# Side-chain changes in a minibinder against an EthD domain-containing protein

The site on this EthD domain-containing protein from Dothideomycetes posed a mixed chemical problem. Aromatic and aliphatic side chains lay among glutamates, lysines and an arginine, so a binder had to cover nonpolar surface while leaving nearby charges paired or exposed to water. All structures here were modeled, and every effect on binding is a prediction, not a measurement.

Target sequence: MPFTIAAFVTRKPEISPADFEAAYESTHIPALKEAVGDAYPQTVARYYVRRAKSDPQGLTPLSFTGSEETFGYDLVSHLTFADEPAALEFQKKYAEAKESLAANVAGFAQLENFRVIAFKDAITN

Starting binder, 64 residues: SEEEKEKKLARVQKKLHKKQEKVRAKVKKARAEGGKEGEKEIVKLALKLLFLISALFSFYLSLR

Backbone model:
């Protein structure tokens, strides 16, 4: 049975959305792959928040619900594992490296806003 | 039993969520203080927060 979690990440306000994406992709993802090796999830899908063109600074999220202040994340990352034992193996290796990974990501993300939740299997048509 | 596992998970989850809330409150204070000392404190607190999140996730997975 597949096991899926989502991680929600907020950029530091002094880091632009573009620099946040570049840093997450160029430093965090390779470091995560190195840290967990073969325990890396089957997929790690990163969904970066699209910015409203009406904001010349490119900081306003393109949100269809409420004000920009009601949506506080810049990235949703979906991690899909083959099963729960695979997720446990990932978590064991991640835990061994979490201080190093967190120190890196703390340079461009507000780690105190980090959120993680598990999902049921996706239902699609 | 599965009922005992679910009751234990609920108790651990509640305890760890309360600890996470206390850490987040400390982050709010450290951010208001600002400066290099405030930034160093936020990093320390974020690591503690990640530890609490990781511990709960590991505990959940160990029950499966």
């Amino acid at each position: 049975m597949p096991f899926t979690i989502a991680a929600f990440v907020t950029r530091k306000p002094e880091i632009s959305p573009a620099d946040f994406e570049a840093a997450y992709e160029s430093t965090h993802i390779p470091a995560l792959k190195e840290a967990v090796g073969d325990a890396y999830p089957q997929t790690v899908a990163r969904y970066y928040v699209r910015r409203a063109k009406s904001d010349p600074q490119g900081l306003t999220p393109l949100s269809f619900t409420g004000s920009e202040e009601t949506f506080g994340y810049d990235l949703v990352s979906h991690l899909t594992f083959a099963d729960e034992p695979a997720a446990l193996e990932f978590q064991k290796k991640y835990a061994e490296a979490k201080e190093s990974l967190a120190a890196n990501v703390a340079g461009f993300a507000q780690l105190e806003n980090f959120r993680v939740i598990a999902f049921k299997d996706a239902i699609t048509n | 039993s599965e009922e005992e596992k679910e009751k234990k998970l609920a108790r651990v989850q509640k305890k760890l969520h309360k600890k996470q809330e206390k850490v987040r409150a400390k982050v709010k204070k450290a951010r208001a203080e600002g400066g290099k000392e405030g930034e160093k404190e936020i990093v320390k607190l974020a690591l503690k927060l990640l530890f609490l999140i990781s511990a709960l996730f590991s505990f959940y997975l160990s029950l499966r």

Each variant was made from and compared with the working design, the best up to that point. Changes always refer to the binder.

## Phe57→Gln/Leu61→Gln

In the binder's second helix, Phe57 touched target Phe3, Ile5 and Gln91, while Leu61 touched target Phe3, Ala87 and Leu88. With glutamine at both positions, predicted binding was far weaker, and the starting design was retained. No reliable bound arrangement emerged. Polar amides probably suited this largely nonpolar patch poorly, though their effects could not be separated.

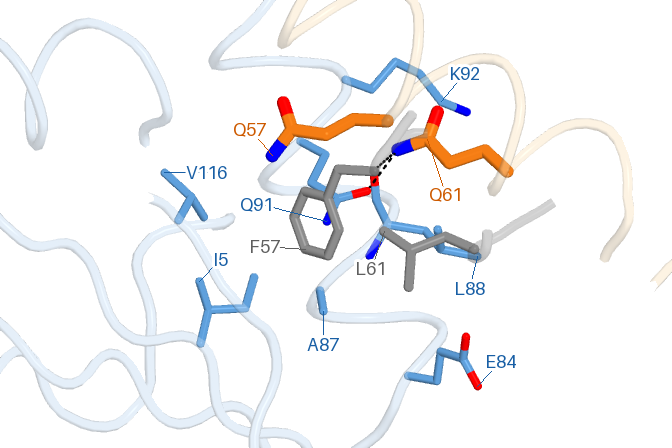
Phe57→Gln/Leu61→Gln, with old side chains in gray, new ones in orange and target residues, including Ile5, Ala87, Leu88 and Gln91, in blue. In every panel, a dashed line is a polar contact in that particular model; a bond that most other predictions lack is treated as absent in the text.

## Arg24→Leu/Glu39→Asp

Arg24, in the first helix, lay against the similarly charged target Arg115, and Glu39, in the second, grazed target Lys12. Substituting leucine and aspartate left predicted binding about the same, so neither was kept. Leu24 still met target Arg115, while Asp39 had no steady partner. Any relief of charge repulsion brought no evident net gain.

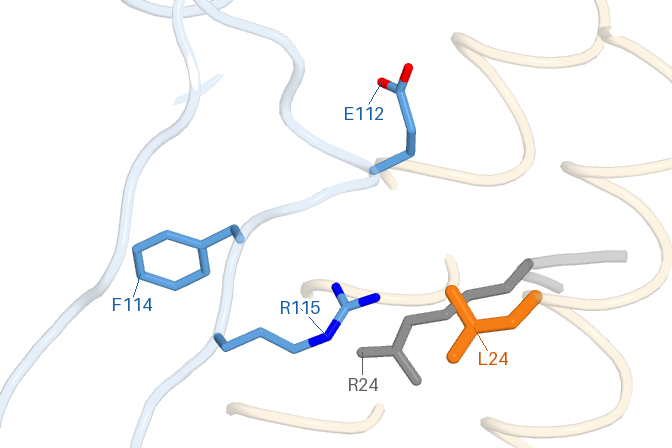
Arg24→Leu beside target Glu112, Phe114 and Arg115.

## Leu49→Lys/Tyr60→Met

Leu49 rested against target Glu112, and Tyr60 touched target Phe3 and hydrogen-bonded to target Glu84. The lysine and methionine variant had weaker predicted binding and was set aside. Its placement was uncertain, leaving no evidence that Lys49 paired with the nearby glutamate. Either the added charge or the missing aromatic ring could have been responsible.

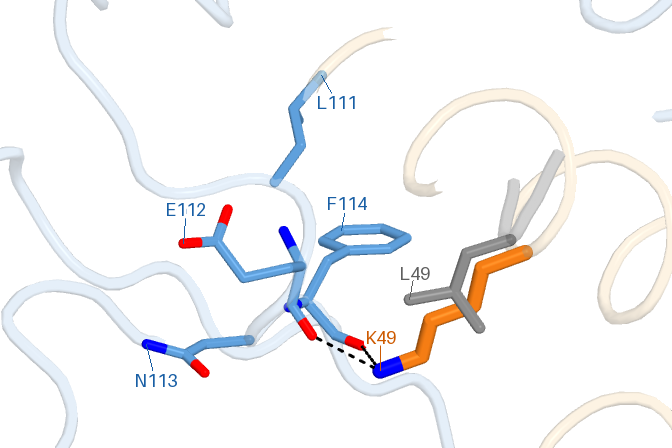
Leu49→Lys near target Leu111, Glu112, Asn113 and Phe114.

## Arg31→Val/Glu39→Met

Valine replaced Arg31, which formed a salt bridge with target Glu112, and methionine replaced Glu39 near target Lys12. Predicted binding weakened, and both changes were dropped. The complex could not be modeled with confidence. Because valine cannot form a salt bridge and Glu39 had made little contact, losing the arginine seemed the likelier cause.

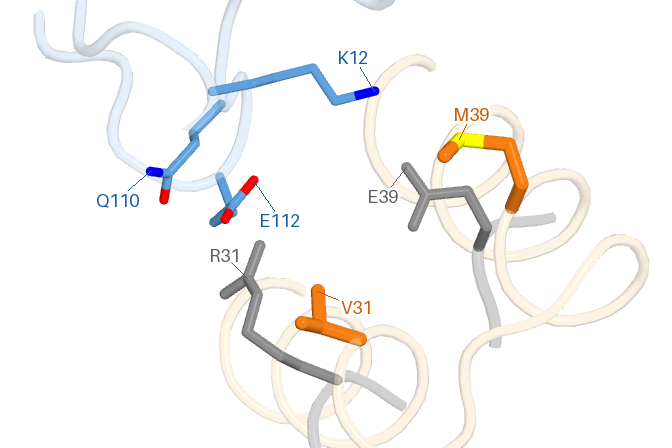
Arg31→Val/Glu39→Met with target Lys12, Gln110 and Glu112.

## Lys28→Arg/Leu47→Val

Lys28 had no stable contact with the target, and Leu47 leaned on target Glu99. These conservative changes together made predicted binding far stronger, and the variant became the working design. Val47 still touched target Glu99, while Arg28 sat near the like charge of target Arg115. Those contacts did not explain the gain, and neither change could be credited alone.

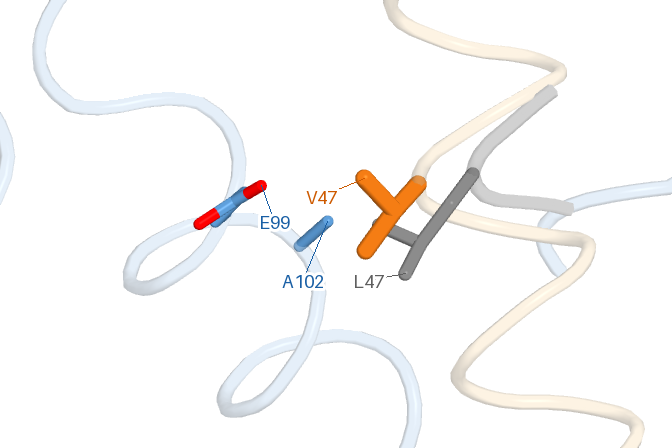
Leu47→Val beside target Glu99 and Ala102.

## Glu39→Pro/Phe57→Ile

In the new working design, Glu39 formed a salt bridge with target Lys12 but also lay near target Glu14. Phe57 still covered target Phe3, Ile5 and Gln91. Predicted binding was essentially unchanged by proline and isoleucine, which were not adopted. Pro39 made no lasting contact, Ile57 met target Gln91 and Val116, and binder Arg28 gained a hydrogen bond to target Asn113. Position 57 apparently could accept a nonpolar side chain without a ring.

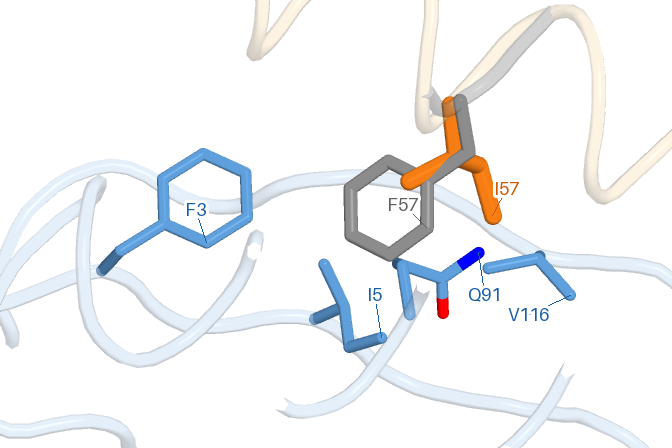
Phe57→Ile among target Phe3, Ile5, Gln91 and Val116.

## Glu21→Gln/Tyr60→Leu

Glu21 only brushed target Arg115, whereas Tyr60 engaged target Phe3 and Glu84. Changing them to glutamine and leucine gave weaker predicted binding, so the working design stood. Neither new residue held a steady contact. The tyrosine was plausibly the larger loss, since leucine lacks its reach and flat aromatic face.

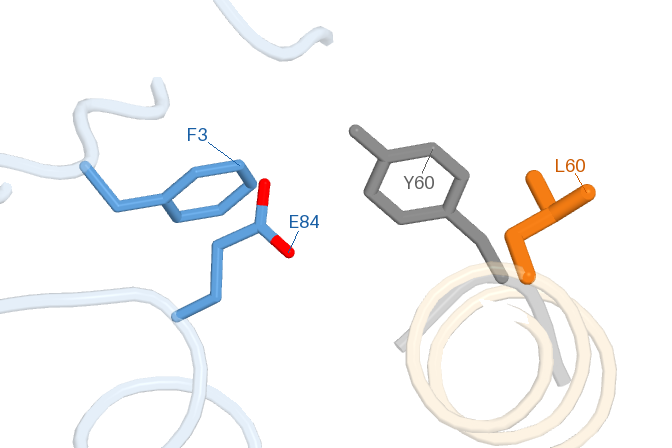
Tyr60→Leu with target Phe3 and Glu84.

## Val27→Arg/Ala46→Tyr/Ser58→Thr

Val27 and Ala46 sat against target Glu112 and Leu111, respectively, and Ser58 lightly touched target Leu88 and Gln91. This variant was rejected, its predicted binding being much weaker. No dependable model of the complex resulted. Arginine and tyrosine may have crowded a closely fitted region, although a contribution from Thr58 could not be excluded.

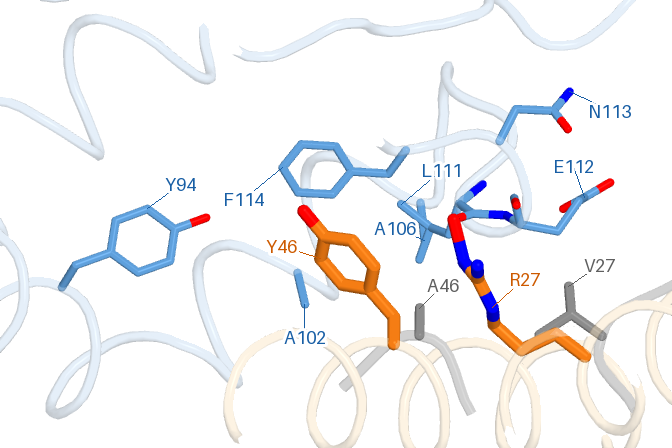
Val27→Arg/Ala46→Tyr amid target residues including Ala102, Ala106, Leu111 and Glu112.

## Arg24→Ala/Ser58→Asn/Tyr60→Asp

In the working design, Arg24 hydrogen-bonded to the target backbone at Glu112 and Phe114. Ser58 skimmed target Leu88 and Gln91, and Tyr60 met target Phe3 and Glu84. Predicted binding was weaker after the three changes, and none was kept.

Ala24 touched target Glu112 without those hydrogen bonds, Asn58 reached target Leu88, and Asp60 had no steady partner. Shortening positions 24 and 60 probably removed useful contacts. The earlier tolerance of Leu24 had come in the starting design, which had no such backbone bonds to lose.

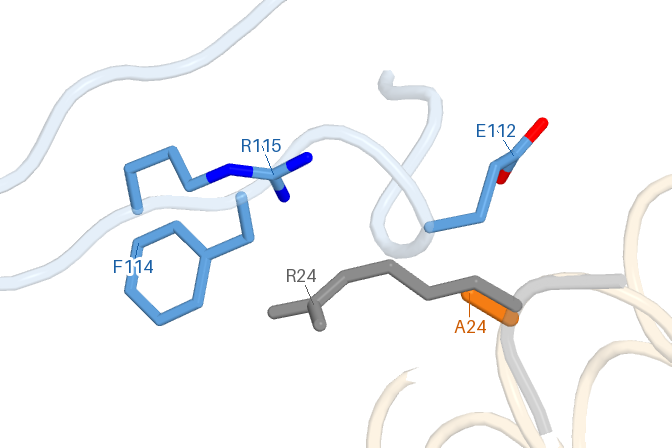
Arg24→Ala beside target Glu112, Phe114 and Arg115.

## Arg31→Ser/Ile53→Lys

Arg31 paired with target Glu112 and touched target Gln110, while Ile53 lay against target Phe114. Serine and lysine in their places made predicted binding far weaker and were discarded. Ser31 lost contact, Lys53 met target Val116, and binder Tyr60 lost its hydrogen bond to target Glu84. Removing a salt bridge and placing a charge on nonpolar surface could both have been costly.

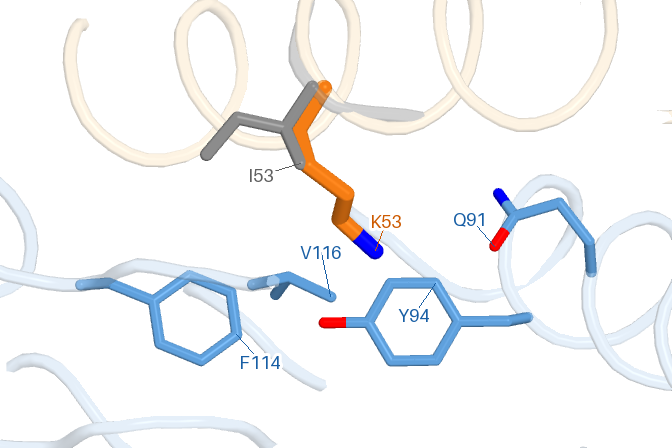
Ile53→Lys among target Gln91, Tyr94, Phe114 and Val116.

## Val27→Met/Ser62→Arg

Val27 touched target Glu112, and Ser62 had no regular partner. With methionine and arginine, predicted binding was stronger, and both were carried forward. Met27 reached target Leu111 as well as Glu112, and Arg62 lay on target Leu88 despite the nearby positive charge of target Lys92.

Binder Arg28 also gained hydrogen bonds to target Asn113 and the Glu112 backbone. Broader coverage in both regions may have helped. Binder Tyr60 lost its hydrogen bond to target Glu84, suggesting that this bond was dispensable.

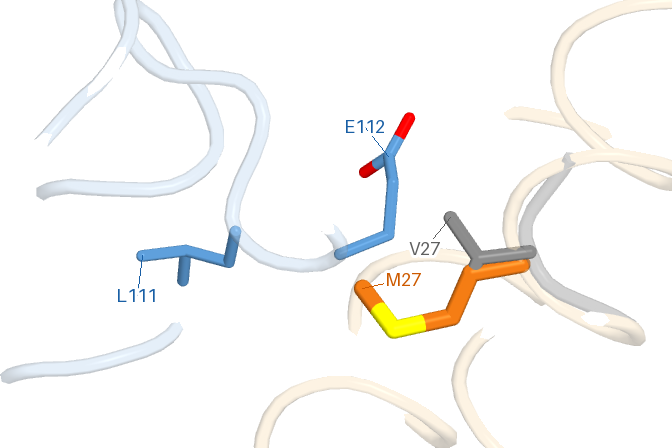
Val27→Met beside target Leu111 and Glu112.

## Phe51→Ala/Ser54→Thr/Phe57→Met

Along the second helix, Phe51 touched target Lys98, Ser54 hydrogen-bonded to target Gln91, and Phe57 met target Phe3, Ile5 and Gln91. The three changes strengthened predicted binding and entered the working design.

Ala51 still touched target Lys98. Thr54 gave up the hydrogen bond and contacted target Tyr94, which binder Leu50 now reached too, and Met57 lay against target Ile5, Gln91 and Val116. Replacing bulky rings may have let the helix fit more closely, but no change was tested alone.

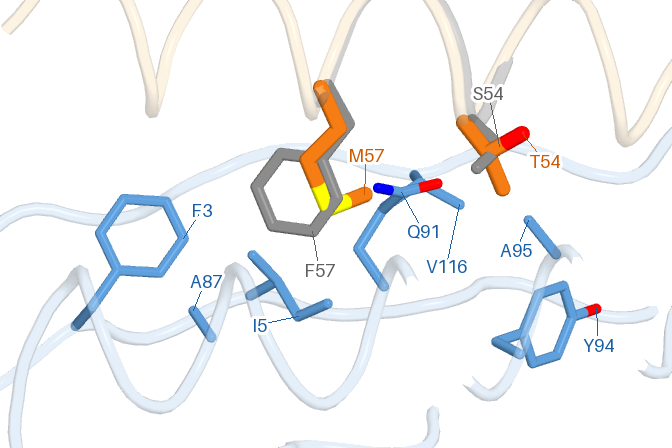
Ser54→Thr/Phe57→Met with target residues including Ile5, Gln91, Tyr94 and Val116.

## Val47→Met/Thr54→Gln/Tyr60→Asn

Val47 contacted target Lys98 and Glu99, Thr54 met target Tyr94, and Tyr60 met target Phe3. Weaker predicted binding followed their replacement, so the working design remained. Met47 retained only target Glu99, Gln54 touched target Tyr94 and Ala95, and Asn60 had no stable contact. Binder Leu50 also lost target Tyr94 and Lys98. The longer side chains may have disturbed their neighbor's fit, compounding the loss of the tyrosine ring.

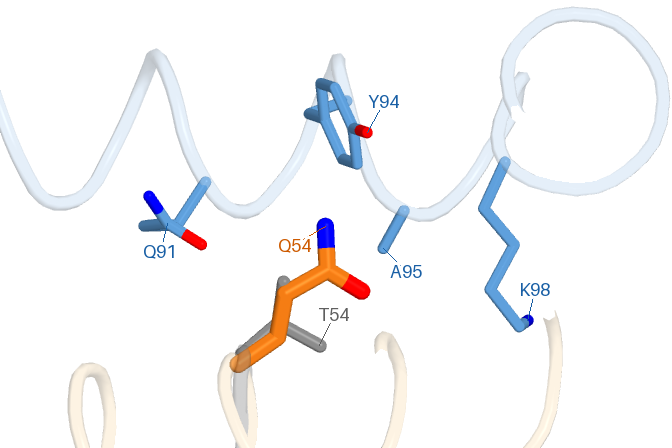
Thr54→Gln near target Gln91, Tyr94, Ala95 and Lys98.

## Val47→His/Leu61→Lys

Histidine replaced Val47 beside target Lys98 and Glu99, and lysine replaced Leu61 among target Phe3, Glu84, Ala87 and Leu88. Predicted binding became far weaker, and the variant was dropped. His47 preserved the valine's contacts, but Lys61 kept only target Phe3 and Leu88. Binder Met57 and Arg62 lost target Ile5 and Leu88, respectively. As with the earlier glutamine, a polar group at position 61 probably suited this patch poorly.

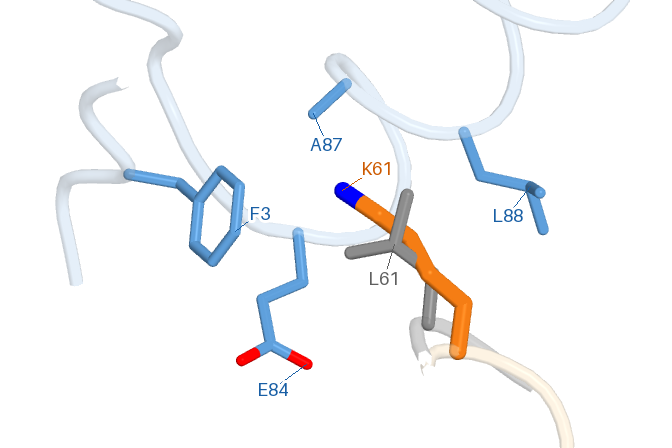
Leu61→Lys among target Phe3, Glu84, Ala87 and Leu88.

## Arg24→Tyr/Leu49→His

Arg24 bonded to the target backbone at Glu112 and Phe114, while Leu49 only grazed target Leu111 and Glu112. The tyrosine and histidine variant showed much weaker predicted binding and was not retained. His49 gained a hydrogen bond to the target Phe114 backbone, but Tyr24 merely touched target Arg115, and binder Arg28 lost its hydrogen bonds to the target. The new bond apparently could not compensate for the disrupted arginine network.

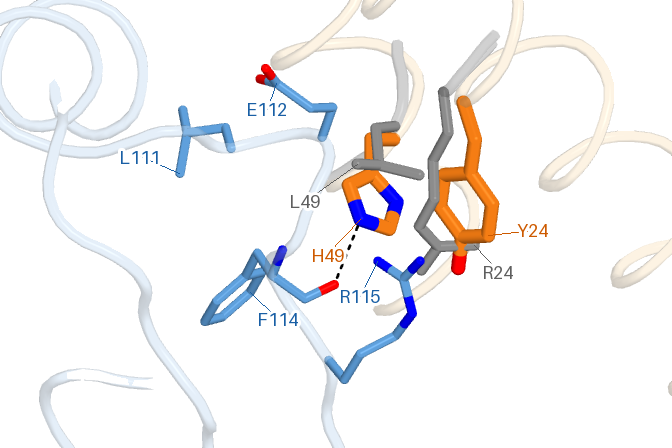
Arg24→Tyr/Leu49→His with target Leu111, Glu112, Phe114 and Arg115.

## Met27→Ile/Arg62→Thr

Met27 spanned target Leu111 and Glu112, and Arg62 lay on target Leu88 near Lys92. Isoleucine and threonine made little difference to predicted binding and were not adopted. Ile27 kept only target Glu112, while Thr62 still touched target Leu88. Reduced charge repulsion may have offset the lost contact.

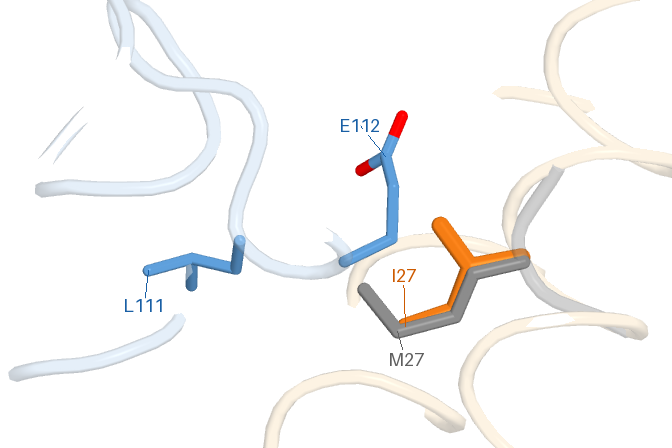
Met27→Ile beside target Leu111 and Glu112.

## The final design and the target's preferences

The best design carried Val27→Met/Lys28→Arg/Leu47→Val/Phe51→Ala/Ser54→Thr/Phe57→Met/Ser62→Arg. Its predicted binding was far stronger than that of the starting binder, and its interface was modeled with confidence.

Final sequence: SEEEKEKKLARVQKKLHKKQEKVRAKMRKARAEGGKEGEKEIVKLAVKLLALITALMSFYLRLR

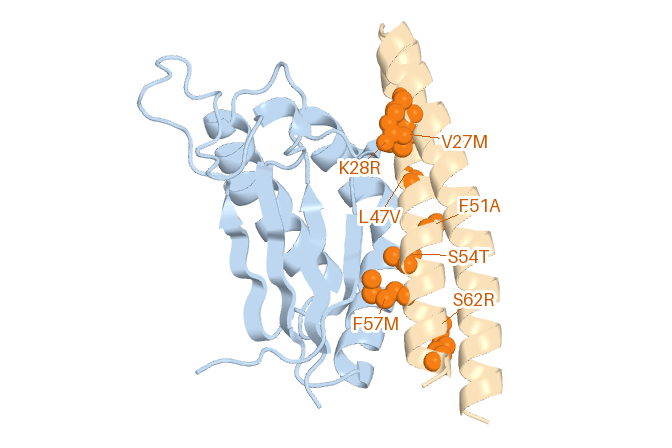
The whole final complex, with the target in pale blue, the binder in pale orange and side chains that differ from the start as orange spheres.

Because changes came in groups, preferences at single positions remained inferences. On the binder's first helix, the predictions favored arginines at 24, 28 and 31, supplying hydrogen bonds and a salt bridge along target Glu112 to Phe114, with methionine or isoleucine at 27.

On the second helix, they favored compact residues at 46, 47, 51 and 54 around a nonpolar face. There, Leu50 and Ile53 covered target Phe114, Met57 met target Ile5 and Val116, and Tyr60 and Leu61 covered target Phe3. Binder positions 39 and 62 appeared more tolerant. The predictions argued against polar or charged replacements at 49, 53, 57 and 61, added bulk at 46, and removal of either the ring at 60 or the arginines bonded to the target.